# Mutations in an antibody Fv modelled against a bacterial DUF302 protein

The target is a bacterial DUF302 domain-containing protein, possibly a single domain of it: MLELSPRQMQVMERLIEAGFRPIAIPPYESALCMRKGECVAALAPVPNAGMKLLAPPSYLVDGNFSVKLKRGNGEIFVWKKRALAATPERVRELESFKKEIQEILESPPKQ

The starting Fv is: VH: QVQLVQSGAEVKKPGASVKVSCKAFGYTFTKYFMHWVRQAPGQGLEWVGWIFPSRGVINYAQKFQGRVTMTRDTSISTAYMELSRLRSDDTAVYYCARQYVTYQYFDIWGQGTMVTVSS VL: DIQMTQSPSSVSASVGDRVTIACRASESYSATLNWYQQRPGKAPQLLIYATDKLESGVPSRFSGSGSGTDFTLTINSLQPEDFATYYCQQYDDGVWTFGGGTKLEIK

Folding the sequences together gives this model.
Amino acid sequence: MLELSPRQMQVMERLIEAGFRPIAIPPYESALCMRKGECVAALAPVPNAGMKLLAPPSYLVDGNFSVKLKRGNGEIFVWKKRALAATPERVRELESFKKEIQEILESPPKQ
Amino acid sequence: QVQLVQSGAEVKKPGASVKVSCKAFGYTFTKYFMHWVRQAPGQGLEWVGWIFPSRGVINYAQKFQGRVTMTRDTSISTAYMELSRLRSDDTAVYYCARQYVTYQYFDIWGQGTMVTVSS
Amino acid sequence: DIQMTQSPSSVSASVGDRVTIACRASESYSATLNWYQQRPGKAPQLLIYATDKLESGVPSRFSGSGSGTDFTLTINSLQPEDFATYYCQQYDDGVWTFGGGTKLEIK
């Protein structure tokens, strides 16, 4: 379905080598969703360039993209009726995921 | 025409190794994961692992860790699966199957390679 | 690892019947599940992907549905070529799992 350019494929190769894995998740069933651990990102090809994030990376709840919300003095990751506490450990995992994927997306193409 | 063509049947003794090949035709080999799936006689499908041919990244089912090696030769669009220290319960048909890098399913399968392990 | 349980393990049915095959995952990791058909002596073929999407060339008498841990494959008005074994498949974090299979036999 989605034909990737050589530069875009190179980004996918680097992501796969780094342990990211493609998945299909609503509403991004046909998008380039990449999972690592309990975190996920939705990507899109950029014409004449590599790939970009379609939305901020998210922590998976029941295998789906979540939304981070405030609850009292803390935060939660929510998908439909399911919620997980945004513990310091989960937040650190998500921030590490964000940093790693952004570094790969911003890497210059090899010649 | 897109297809996967596997090497012929093998008969092996316990303790030996087997290497099965899977040659891809009609598509860009490096844009697809290649999977190996086996099926013992009268039994169901069992996923063995995958290789991503462009960089040779692998992932094996835990059951096969230490006994399976997946490789490829991108110059001839061919994937390989080697299984060592064969036992009689490794007797099965071994299939290769492709998965486009952004999809979550196997759309094209090879014809299968029968591997028989017997004394 | 996800465990996939298919039921029934076999079913006898007549041409024209409606058959429903179930697949249950031990955990709810994905909104999607695949179905494969395997005719005797042949390689499996993709039938349904992403829970309910028919692969090109698959007749409309096949349908898939489900979410969470519970999924079904329905065959309306069975044809002679539908007598085969059916496998569900799910994916989690680089690991792929098939159900145990459901053999559909002619009554």

The site spans the target's N-terminal loop, a helix bearing M9, E13, I16 and E17, the following loop from R21 to A24, and strand residues L32 and R35. Binder residues are labelled heavy or light, and numbering is sequential along each chain. Nothing here was tested at the bench: all structures and effects on binding are computed predictions.

## Round 1: light D93W

Light D93, in CDR-L3, rests against target R35. With tryptophan the design ranks about the same, and the start remains the running best. The indole touches target R35 and G37, suggesting room for bulk but little reward for it.

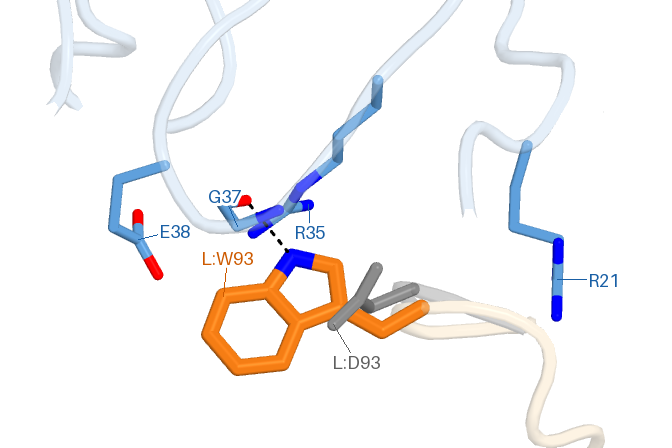
Light D93W near target R21, R35, G37 and E38, with the old side chain gray, the new one orange and target residues blue. Only one of the repeated predictions is pictured each time, with dashes for its possible hydrogen bonds; the text follows the consensus of the predictions, so the two can differ.

## Round 2: heavy R55K

Heavy R55, in CDR-H2, forms salt bridges with target E13 and E17, close to the positive target residues R14 and K110. Lysine leaves predicted binding essentially unchanged and is not kept. It touches only target E17, so reduced repulsion may offset the lost bridges.

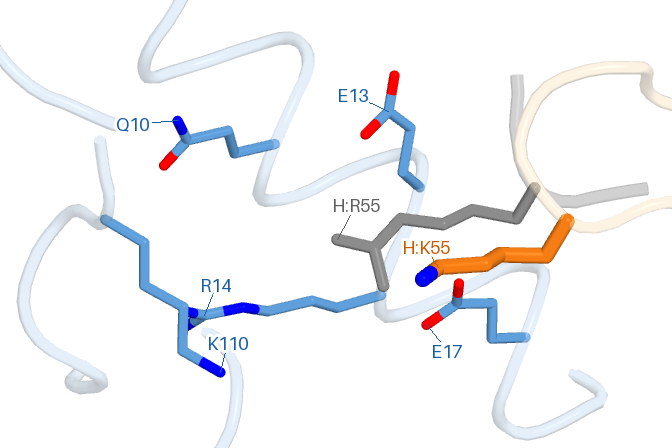
Heavy R55K with target E13, R14, E17 and K110.

## Round 3: heavy V57Y

Heavy V57, in CDR-H2, lies against I16 and E17 of the target helix. Tyrosine brings a large predicted loss and is dropped. The variant cannot be placed reliably on the target, perhaps because the ring is too big for this space.

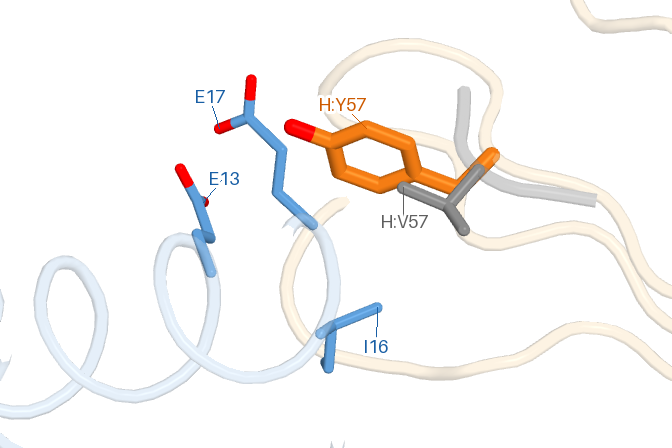
Heavy V57Y with target E13, I16 and E17.

## Round 4: heavy Y103T

Heavy Y103, in CDR-H3, touches target M1. The threonine variant ranks far better and becomes the running best. Threonine also touches M1, so the contacts do not explain the gain. A smaller side chain may sit more easily beside the target's N-terminus.

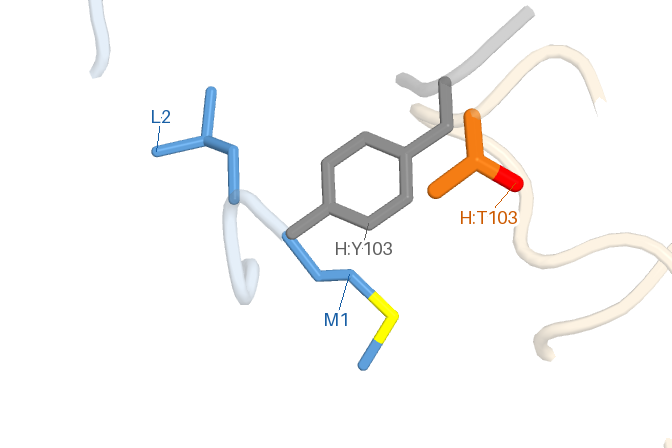
Heavy Y103T with target M1 and L2.

## Round 5: heavy F33Y

Heavy F33, in CDR-H1, meets target I16 in the running best. Predicted binding is weaker with tyrosine, so phenylalanine stays. The new ring still meets I16, and the cost may come from placing a hydroxyl in nonpolar surroundings.

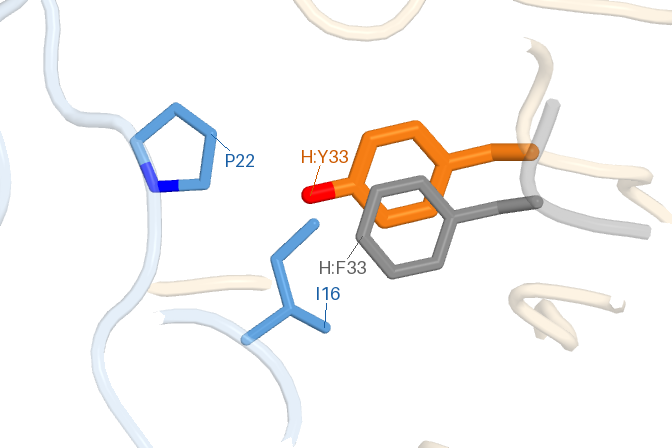
Heavy F33Y with target I16 and P22.

## Round 6: heavy R55Y

Heavy R55 still pairs with target E13 and E17, near target R14. With tyrosine the design ranks far worse and is discarded. No dependable model of the complex emerges. Since lysine is tolerated, this acidic patch probably favors a flexible, positive side chain over a neutral ring.

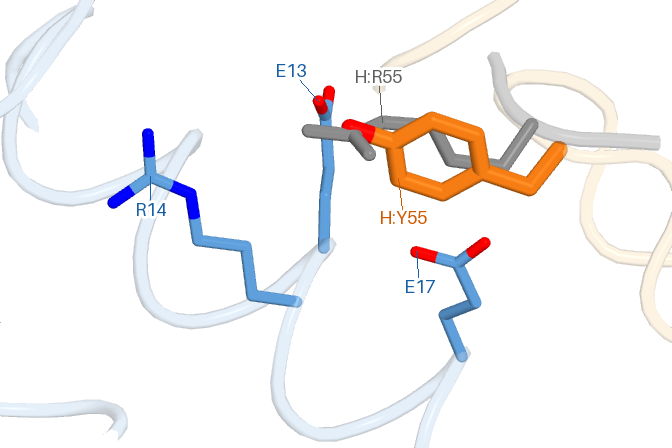
Heavy R55Y with target E13, R14 and E17.

## Round 7: heavy Q104T

Heavy Q104, in CDR-H3, lies along target P22, I23 and A24 and hydrogen-bonds to the A24 backbone. Threonine gives a predicted gain and joins the running best.

It keeps target P22 and I23 but gives up A24. Elsewhere, heavy K31 gains a salt bridge with target E3, and heavy Y100 moves from target E3 and M9 to L2, bonding to that residue's backbone as heavy T102 ceases to. The benefit may come from this wider resettling of the loop.

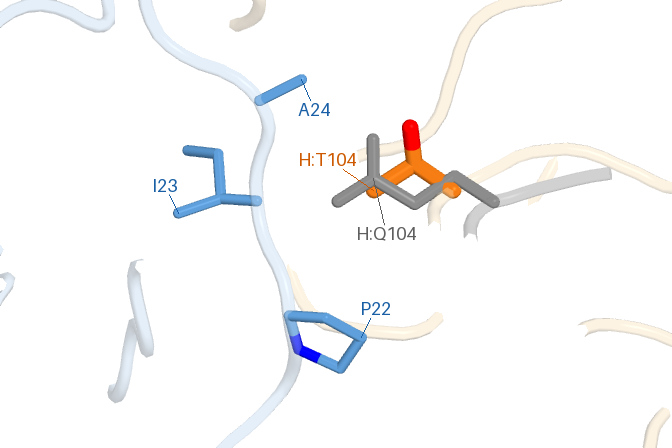
Heavy Q104T with target P22, I23 and A24.

## Round 8: light Y91D

Light Y91, in CDR-L3, touches target I23 and hydrogen-bonds to the backbone of target A24. Predicted binding is stronger with aspartate, which is carried forward.

The aspartate itself has no lasting contact with the target. Heavy R55 settles against target E17 and heavy V101 reaches target I16, while the heavy K31 bridge to target E3 is lost and light D92 nears the like-charged target E38. Removing the ring may permit a closer fit on the helix that outweighs these costs.

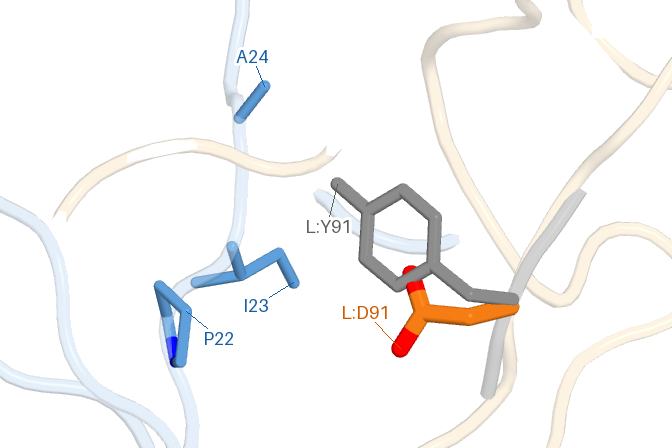
Light Y91D with target P22, I23 and A24.

## Round 9: light Y29Q

Light Y29, in CDR-L1, only grazes target R35 and G63. The ranking holds steady with glutamine, and tyrosine stays. Glutamine brushes the same residues, so this side chain probably contributes little, although heavy V101 loses target I16.

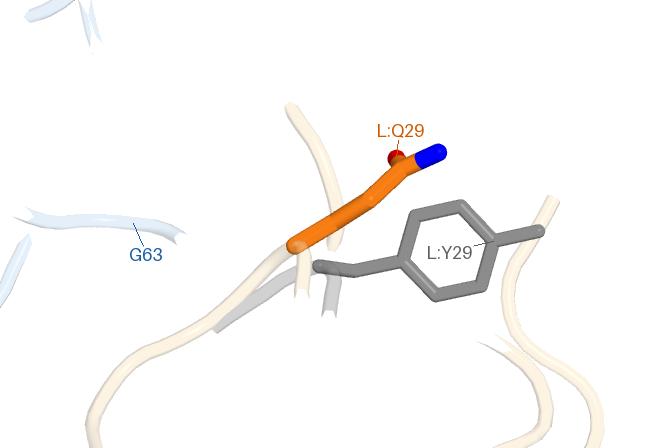
Light Y29Q with target G63.

## Round 10: heavy F52Y

Heavy F52, in CDR-H2, covers target E13 and I16. Tyrosine yields no clear predicted gain or loss and is not adopted. Its ring covers the same residues, and the hydroxyl appears easier to accommodate here than at heavy position 33.

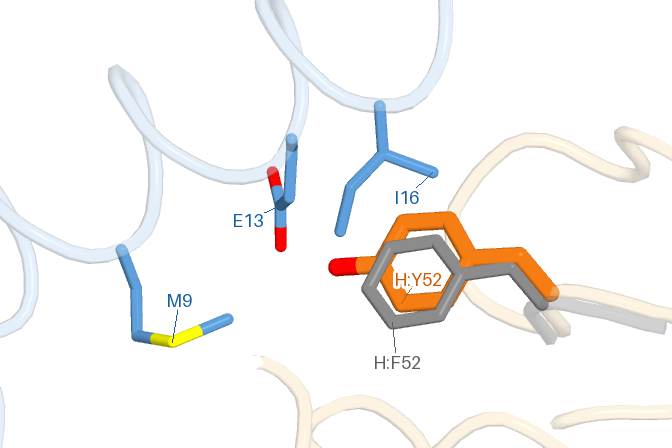
Heavy F52Y with target M9, E13 and I16.

## Round 11: heavy Y100Q

Heavy Y100, in CDR-H3, rests on target M1 and L2 and hydrogen-bonds to the L2 backbone. The glutamine variant ranks worse and is set aside. Glutamine keeps only M1, while heavy K31 loses its bond to the target L4 backbone and heavy R55 loses target E13. The tyrosine may therefore help position the binder beyond its own contacts.

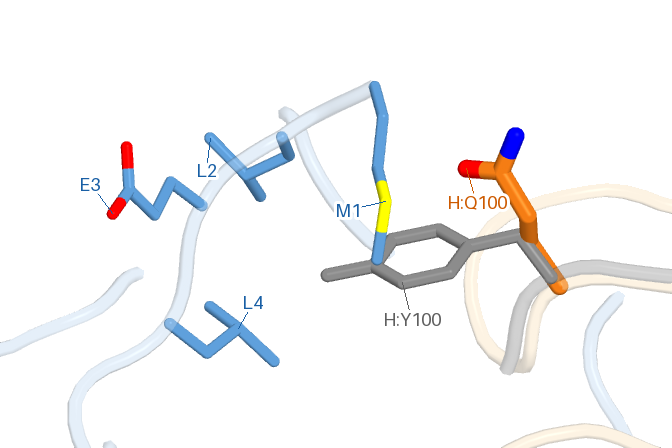
Heavy Y100Q with target M1, L2, E3 and L4.

## Round 12: light T32V

Light T32, in CDR-L1, sits against target A24 and P26. Predicted binding is comparable with valine, so the running best stands. Valine keeps those contacts, though heavy V101 loses target I16. The shared branched shape seems to matter more than the hydroxyl.

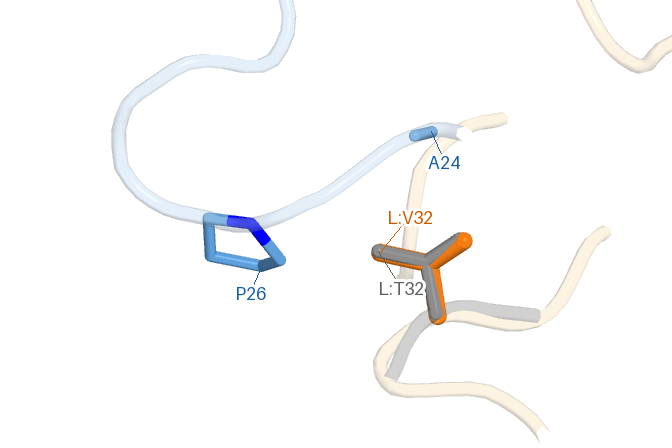
Light T32V with target A24 and P26.

## Round 13: heavy F33W

Heavy F33 now contacts target I16 and P22. Tryptophan ranks about level and is not retained. It touches the same residues, while heavy R55 eases away from target E17 and heavy V101 from target I16. Tolerance of this larger ring suggests that size alone does not explain the tyrosine result.

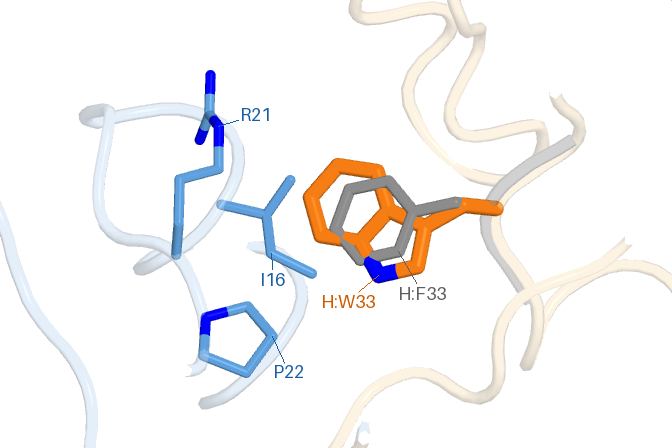
Heavy F33W with target I16, R21 and P22.

## Round 14: heavy T102K

Heavy T102, in CDR-H3, touches target L32. A predicted loss follows the mutation to lysine, and threonine stays. Lysine reaches target L4 as well as L32, and heavy K31 regains its bridge to target E3, but light A50 loses target E29. Placing a charge among leucines probably costs more than the added contacts return.

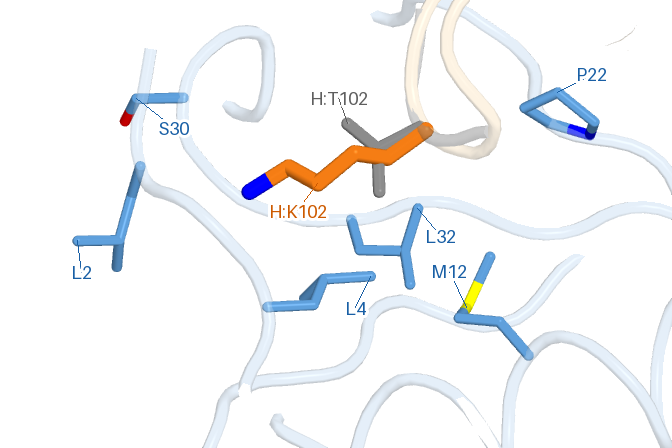
Heavy T102K with target L2, L4, M12 and L32.

## Round 15: light D93T

In the running best, light D93 forms a salt bridge with target R35 and a hydrogen bond to the target G37 backbone. Threonine makes little difference to predicted binding and is not kept. It hydrogen-bonds to R35 and touches target R21. Light S28 and A31 also gain contacts with target G63, and the light Y29 backbone bonds to R35, which may compensate for the lost bridge.

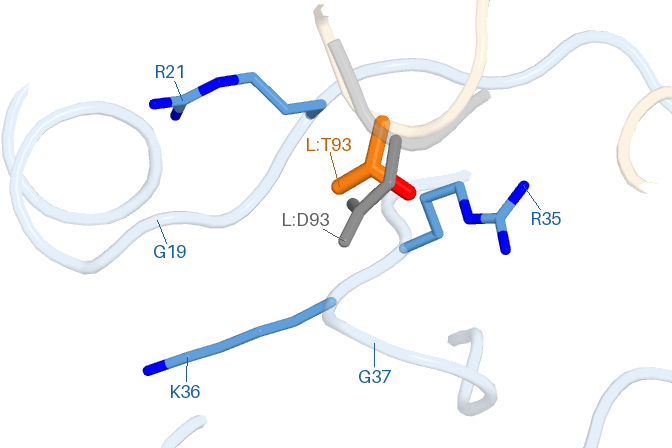
Light D93T with target R21, R35 and G37.

## Round 16: heavy F33V

The ring of heavy F33 spans target I16 and P22. With valine, predicted binding is weaker, and the mutation is dropped. Valine makes no persistent target contact, and heavy R55 lies less closely against target E17. The side chain is nonpolar but probably too short.

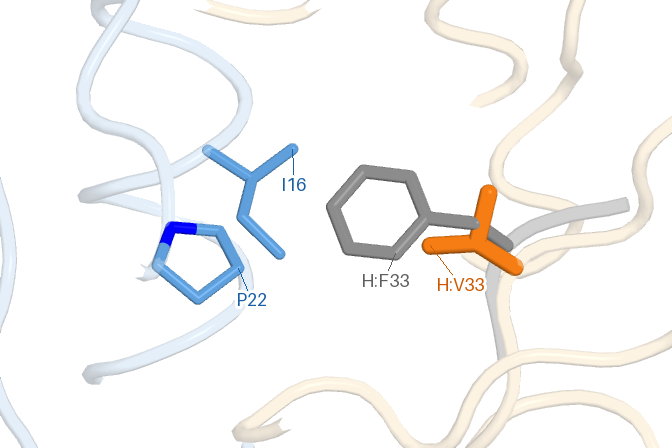
Heavy F33V with target I16 and P22.

## Round 17: heavy V57T

Heavy V57 now touches target E17. Threonine ranks much the same, leaving valine in place. It touches target I16 instead, while heavy R55 and V101 lose close contact with target E17 and I16, respectively. Given the tyrosine result, compact size seems more important here than polarity.

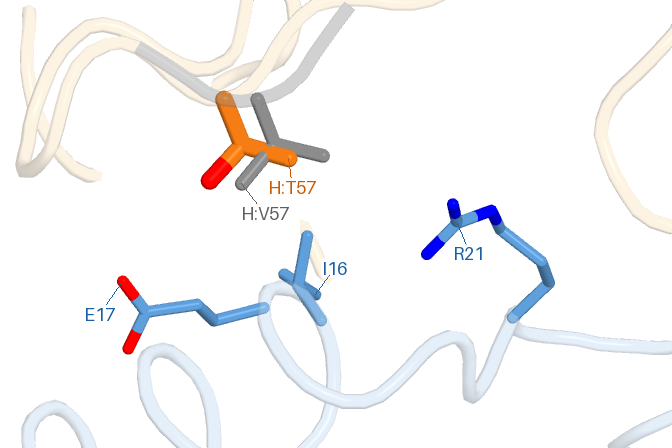
Heavy V57T with target I16, E17 and R21.

## The final design

The overall best carries heavy Y103T, heavy Q104T and light Y91D. It ranks far better than the start, and its interface is modelled with confidence.

Its sequence is: VH: QVQLVQSGAEVKKPGASVKVSCKAFGYTFTKYFMHWVRQAPGQGLEWVGWIFPSRGVINYAQKFQGRVTMTRDTSISTAYMELSRLRSDDTAVYYCARQYVTTTYFDIWGQGTMVTVSS VL: DIQMTQSPSSVSASVGDRVTIACRASESYSATLNWYQQRPGKAPQLLIYATDKLESGVPSRFSGSGSGTDFTLTINSLQPEDFATYYCQQDDDGVWTFGGGTKLEIK

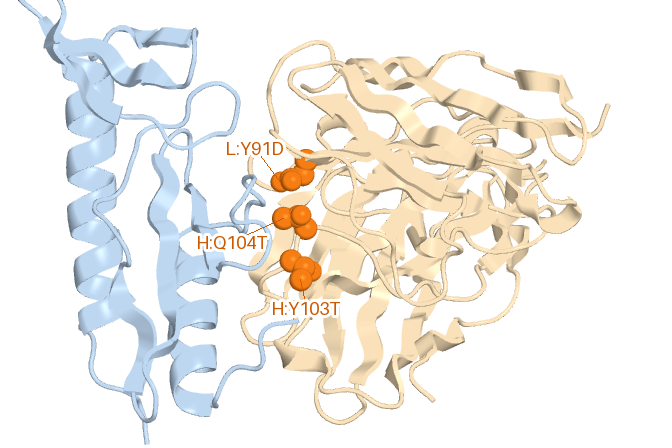
The final complex, with the target pale blue, the binder pale orange and side chains that differ from the start as orange spheres.

## What the predictions favor

Along the target helix, the predictions favor a positive side chain at heavy 55, facing target E13 and E17, and a compact one at heavy 57. Aromatic rings cover target I16: phenylalanine or tryptophan at heavy 33, and phenylalanine or tyrosine at heavy 52. At the target's N-terminus, tyrosine at heavy 100 is preferred to glutamine.

The predicted gains all come from smaller side chains: threonine at heavy 103 and 104, and aspartate at light 91. None adds a direct contact of its own, so they probably help the surrounding interface fit. Light D92 and D93 pair with target R35, although light 93 tolerates the neutral replacements tried.

The predictions disfavor tyrosine at heavy 33, 55 or 57, a side chain as short as valine at heavy 33, and lysine at heavy 102, where a small, uncharged threonine is favored beside target L32.